Engineer: The target is a diguanylate cyclase from a Phycisphaerales bacterium, possibly just one domain: MVDIDNFKTINDTYGHHAGDAAIKKVSTKIQACIRKIDIAARYGGDEFAVILPSSTMEDAKTVAERIVKEVSSTPIMWDMNKIQLSVSVGVGQFDSNMSPEEITRCSDKALYEAKLAGKNTFRIFELSKQN

The starting binder is a 91-residue minibinder: SELGLFIFAIPASPDNNYGLPDSMRRKFGHRVGDDDDPDRAYLIDLDEEVVAAMEREAERLGDRGAQRAVALLRAILNLMEARERRRRAAQ

Modelled complex:
């Protein structure tokens, strides 16, 4: 059984084409969970970002929960193998006055905390409690 | 080596829209999957060439909302590149 928060292990065990299938599945689930006006981005094939314009923290929580659940509930069938997937999510609501650097630094902390909490989950960075 | 996702929620503001016009989403993004859902969100594959081209196009259009969205995408690219450098250094 491959650790699904370990994308390199999927590639090493089942080959790069299986890893590409995992990325495509995750991409499809993200796109299905957000609005047309939302902005989805991918880096390096295995890292993703979503910008939710005109959204509350509650909206962002709903999207994060849906993505985590949709990814974990839909394994990939590859060469007769069932490959289980999951994602870890850092969620933040950001003041439009925050610099892009502040936004990204806070989000990096939230993602790190989600991974420490056992992966396959999300963690929220609250703007009013930046420490 | 892990699949990570960042979600950035931006509260509504009359003066600080973060939006890419449809022309930029089509030019720089793509849809994953087989259906023709016209409401499906586009996915932008980030690298320096793409972000630089998006910066030029947002400036060409004079679209302040697009310029702000691309500035955030630039910061996201920088974050992901820094994370990649840290990951390589730890191997």
């Amino acid at each position: 059984m491959v650790d699904i928060d370990n994308f390199k292990t999927i590639n090493d065990t089942y080959g790069h084409h299986a890893g590409d299938a995992a990325i495509k599945k995750v991409s499809t689930k993200i796109q299905a969970c957000i609005r047309k006006i939302d902005i989805a981005a991918r880096y390096g094939g295995d890292e993703f970002a979503v910008i939710l314009p005109s959204s509350t923290m509650e909206d962002a929580k709903t999207v994060a929960e849906r993505i985590v659940k949709e990814v974990s509930s839909t394994p990939i069938m590859w060469d007769m193998n069932k490959i289980q997937l999951s994602v870890s999510v850092g969620v933040g609501q950001f003041d439009s006055n925050m610099s892009p650097e502040e936004i990204t630094r806070c989000s990096d902390k939230a993602l790190y905390e989600a991974k420490l909490a056992g992966k396959n989950t999300f963690r929220i960075f609250e703007l009013s409690k930046q420490n | 080596s892990e699949l990570g996702l960042f979600i950035f929620a931006i509260p509504a503001s009359p003066d600080n829209n973060y939006g890419l016009p449809d022309s930029m989403r089509r030019k720089f993004g793509h849809r994953v999957g087989d259906d023709d859902d016209p409401d499906r969100a586009y996915l932008i594959d980030l690298d320096e060439e793409v972000v630089a081209a998006m910066e030029r196009e947002a400036e060409r259009l004079g679209d302040r909302g697009a310029q702000r969205a691309v500035a955030l995408l630039r910061a996201i690219l920088n974050l992901m590149e820094a994370r990649e450098r840290r990951r390589r250094a730890a191997q």

Where does it sit?

Analyst: Its first strand pairs with target strands around F48–L52 and S88–G92. Its second runs beside target A40–R42, and its third helix covers target Y43, I51 and D108. All structures and outcomes here come from computation, not experiment. Each mutant is compared with the reference, the best design so far.

Engineer: Does I7F loosen the binder's hold?

Analyst: No, the predicted hold is unaffected. This first-strand position keeps its backbone bonds and trades target L52 for V50, V63 and I67, suggesting room for either hydrophobic shape. The start remains the reference.

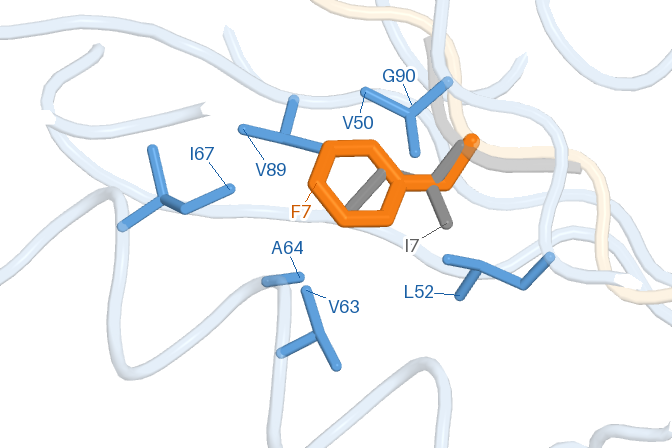
I7F near target V50, L52, V63 and I67, with the old side chain gray, the new orange and target residues blue. In every panel, a dashed line is a polar contact in that particular model; the text goes by what most predictions agree on, which may be fewer bonds.

Engineer: Does G33L undermine what the reference does well?

Analyst: No, it keeps pace in the predictions. The loop glycine grazes target K24 and T28; leucine rests against T28 and bonds to Q31 through its backbone, without evident benefit.

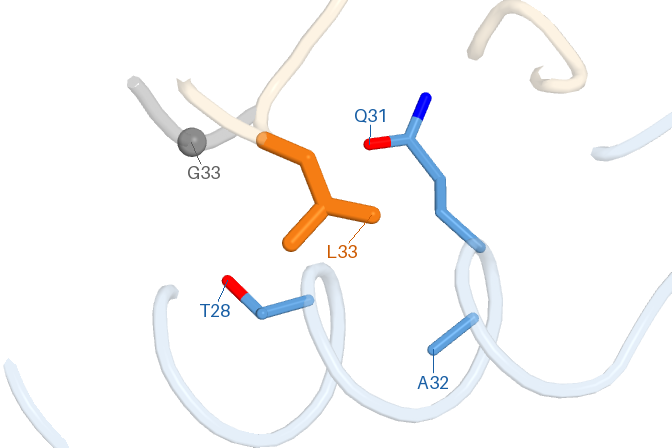
G33L beside target T28 and Q31.

Engineer: How does R25H change binding?

Analyst: It leaves predicted binding as is. In the first helix, arginine only brushes target K36 and I37, while histidine reaches I39.

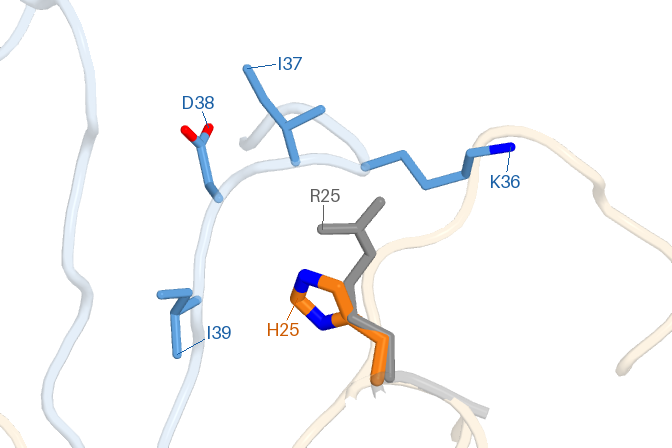
R25H with target K36, I37 and I39.

Engineer: Is M80Q neutral?

Analyst: Yes, as modelled. Methionine in the third helix meets target Y43, E47 and F48. Glutamine keeps Y43 and adds G44, so a polar residue seems tolerable.

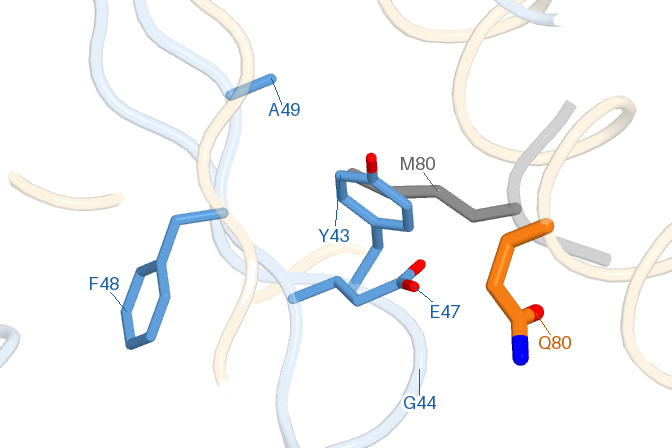
M80Q near target Y43, G44, E47 and F48.

Engineer: With I7K, P11V and N16L, is the complex more or less stable?

Analyst: About equally stable by prediction, but the pose shifts. Lysine leaves isoleucine's hydrophobic pocket for target L111, near the like-charged K115. Binder V11 pairs with target V50 and L52, and L16 skims S54. This doesn't show that the pocket accepts a charge.

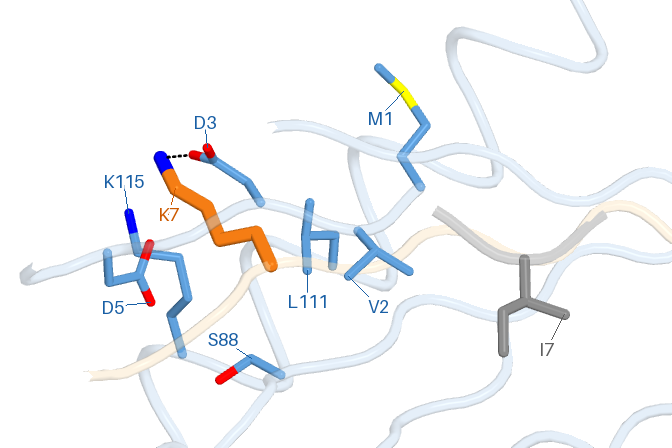
I7K near target L111 and K115, with the old binder overlaid on the new pose.

Engineer: Do E2H, A9H and P11V weaken the hold?

Analyst: No, the computed hold is similar. Position 2 loses salt bridges to target K115 and K119, position 9 loses backbone bonds to G92 and F94, and position 11 loosens from Q93 and F94. The contacts don't explain why this costs so little.

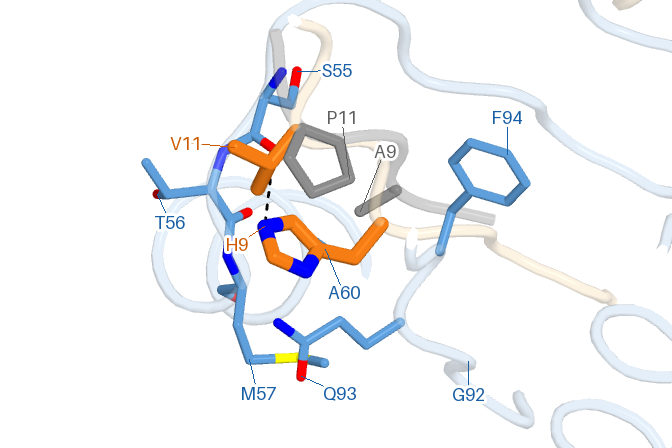
A9H and P11V near target S55, G92, Q93 and F94.

Engineer: Do A41L, A75K and M80A undermine the reference?

Analyst: No, they are predicted to keep pace. Loop residue 41 adds side-chain contact with target Q31 and A40, while helix residue 75 leaves P100 and residue 80 retains only Y43. Gains and losses may cancel. None of the swaps so far is kept.

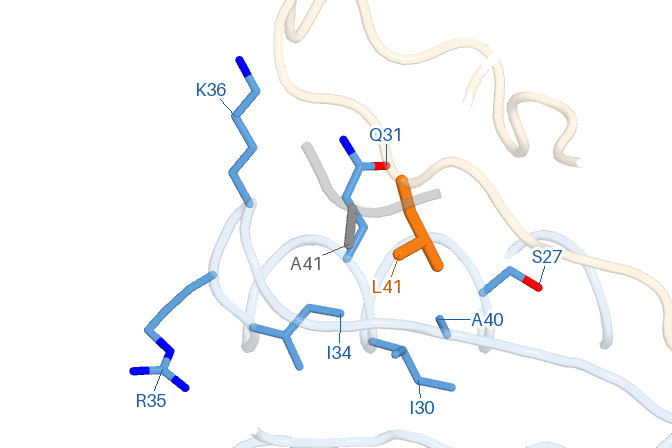
A41L among target Q31, I34 and A40.

Engineer: What does A12P do to binding?

Analyst: It boosts predicted binding and becomes the reference. Both residues touch target S54, so contacts don't explain the gain. Proline may stiffen the loop just after the first strand.

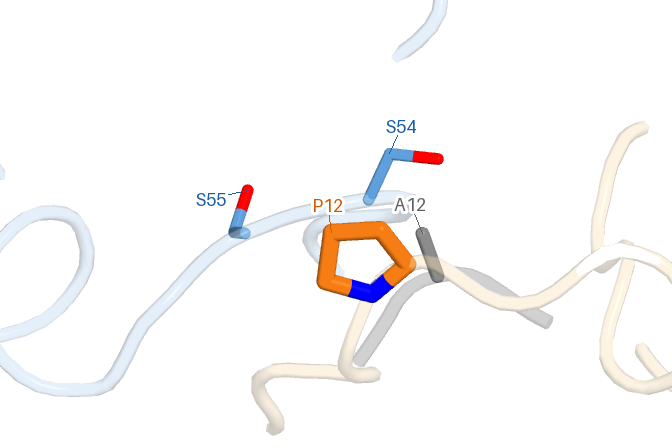
A12P beside target S54 and S55.

Engineer: Are I44D, D45Y and A75N neutral together?

Analyst: No, they're predicted to be severely detrimental. In the second strand, position 44 loses its backbone bond to target A40, and tyrosine replaces the R42 salt bridge with a hydrogen bond and packing. N75 hardly reaches target P100. Disturbed strand pairing is a plausible cause, though no swap is isolated.

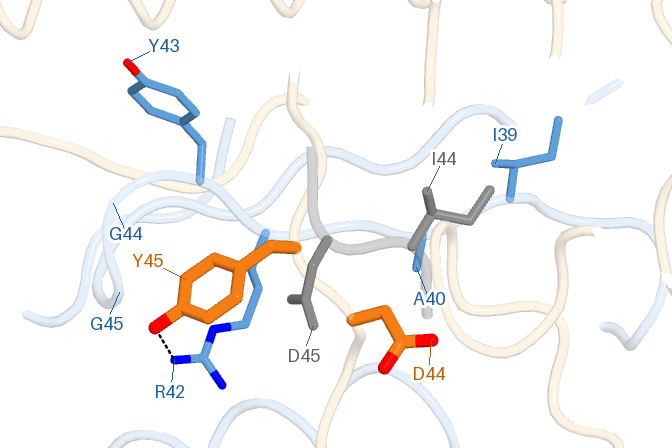
I44D and D45Y near target A40, R42 and G45.

Engineer: Would M80F make the complex more or less stable?

Analyst: About equally stable in the model. The ring keeps methionine's partners and adds target A49, but the swap isn't adopted here.

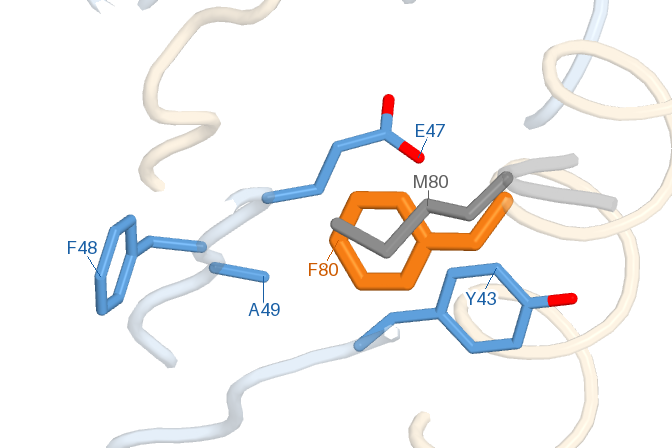
M80F against target Y43, E47, F48 and A49.

Engineer: Do I10E, L72S and L73F reduce the hold?

Analyst: Yes, the predicted hold is reduced. Binder E10 keeps its backbone bonds but puts a charge beside target I51. Serine at helix position 72 largely abandons target I51, F94 and P100, while F73 adds A41. Poorer hydrophobic cover around I51 may be responsible.

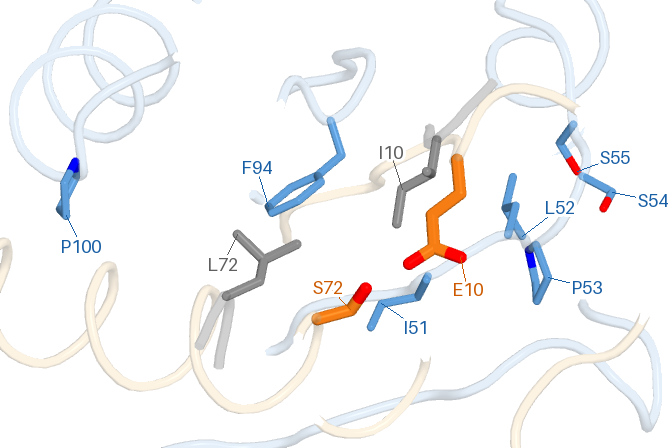
I10E and L72S near target I51, F94 and P100.

Engineer: Do A9T, L46K and R86K undermine the reference?

Analyst: Yes, predicted binding falls sharply. Threonine adds target T56, A60 and a hydrogen bond to the S55 backbone. Binder K46 keeps leucine's contacts with target A41 and R42, while helix residue 86 loses its D108 salt bridge. That loss may contribute, but the blame can't be assigned.

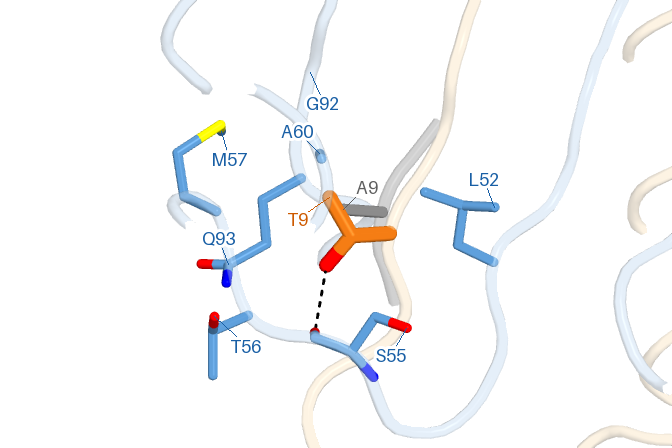
A9T near target S55, T56 and A60.

Engineer: How does A9M affect binding?

Analyst: Predicted binding stays level. Methionine preserves the strand pairing and adds target T56, M57 and A60. Bulk alone at position 9 therefore seems unlikely to explain the previous drop.

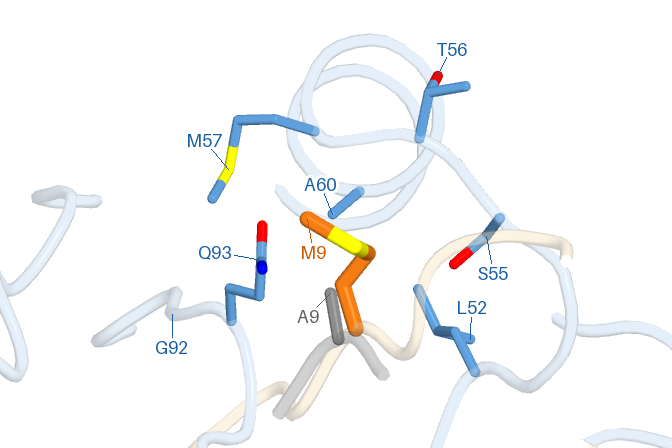
A9M near target T56, M57 and A60.

Engineer: Is combining F6L, F8Y and M80F neutral?

Analyst: No, it's predicted to be beneficial, and all three join A12P in the reference. Both first-strand positions keep their backbone bonds. Leucine drops target D108 but retains A49, S107 and L111; tyrosine trades F94 and T104 for I51; binder F80 again adds A49. Since M80F alone is neutral, the gain probably involves the strand swaps, separately or in combination.

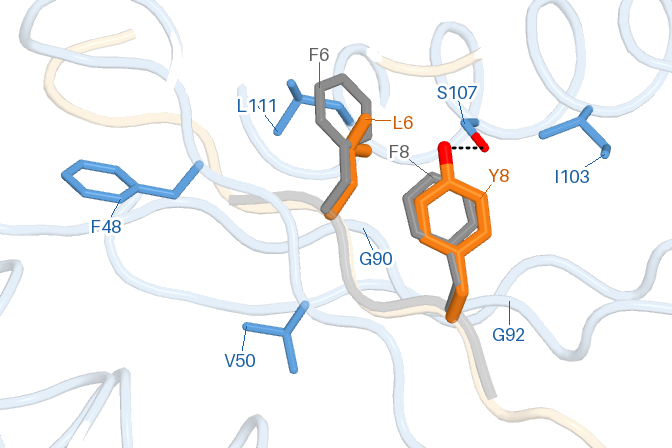
F6L and F8Y near target V50, I103, S107 and L111.

Engineer: Does L46F make the complex more or less stable?

Analyst: Its computed stability is about equal, so leucine stays. Just past the second strand, the ring extends contact from target A41 to R42 and Y43, keeping the same backbone bond.

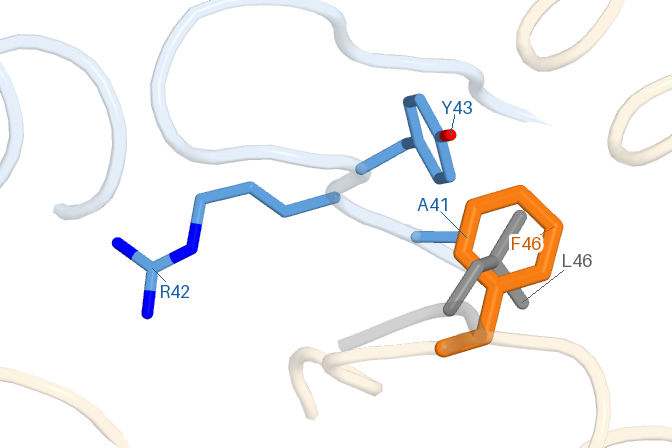
L46F beside target A41, R42 and Y43.

Engineer: Do S1Q, L6N and V32L loosen the hold?

Analyst: Yes, it's predicted to weaken. Position 1 remains marginal. Asparagine gives up target A49 and L111 for hydrogen bonds to M1 and S107, and loop residue 32 loses target K24 and its bond to Q31. Polar bonds may be a poor substitute for hydrophobic packing, though the effects aren't separable.

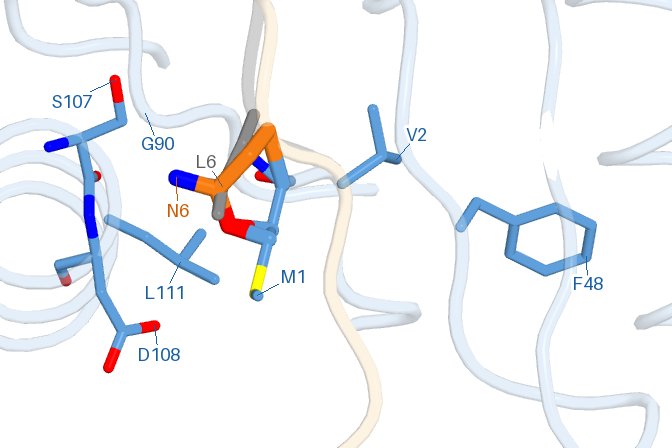
L6N near target M1, S107 and L111.

Engineer: Do L5K, V32H and L72I undermine the reference?

Analyst: Yes, according to the predictions. First-strand residue 5 trades target A49 and I67 for I30 and V87, bringing a charge into hydrophobic surroundings, which is probably costly. Binder H32 exchanges target S27 and Q31 for T28, while I72 keeps leucine's partners.

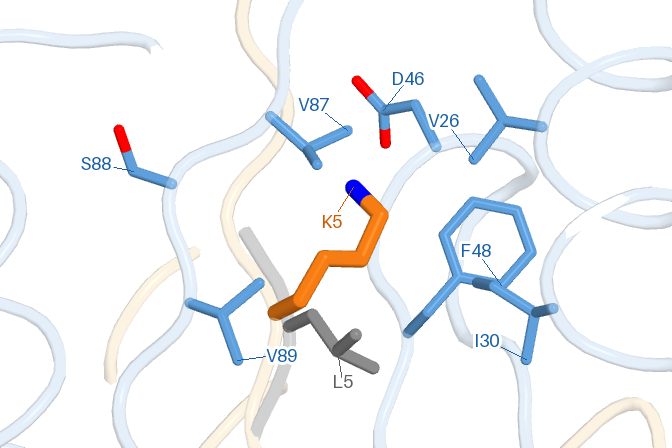
L5K among target I30, F48, V87 and V89.

Engineer: How do E2Q, L5F and I10T change binding?

Analyst: They erode predicted binding. Residue 2 moves from target D5 to I4, and residue 5 trades A49 for V87. Threonine hydrogen-bonds to the target backbone at L52 and S54 but leaves I51. An awkward ring or lost hydrophobic cover could each contribute.

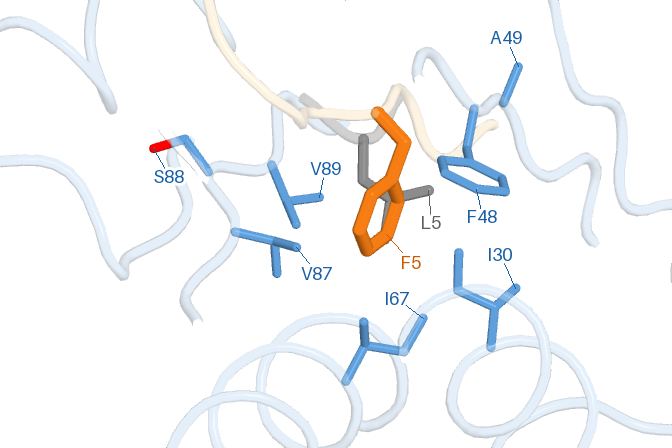
L5F among target F48, I67, V87 and V89.

Engineer: Which design comes out best, and what does this target want?

Analyst: The best carries F6L, F8Y, A12P and M80F, with a confidently modelled interface and better predicted binding than the start: SELGLLIYAIPPSPDNNYGLPDSMRRKFGHRVGDDDDPDRAYLIDLDEEVVAAMEREAERLGDRGAQRAVALLRAILNLFEARERRRRAAQ

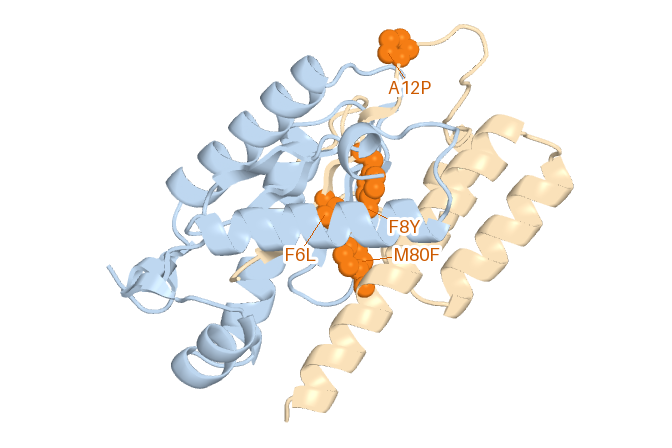
The final complex, with the target pale blue, the binder pale orange and changed side chains as orange spheres.

Analyst: The predictions favor a first strand that pairs with the target along binder positions 3–10, followed by proline at 12. They favor leucine at 5 against target F48, I67 and V89, a hydrophobic residue at 7, and L6 with Y8 toward target S107, alongside F80. Binder I10 and L72 give hydrophobic cover to target I51, while I44 and D45 supply strand pairing and a salt bridge at target R42.

Binder positions 25, 33 and 80 look permissive, and extra bulk at 9 or 46 brings no predicted gain by itself. Avoid polar or charged replacements at 5, 6, 10 and 72, and be wary of L5F, of disturbing 44 and 45, and of combining A9T, L46K and R86K. These cautions all come from combined swaps, so each individual effect remains an inference.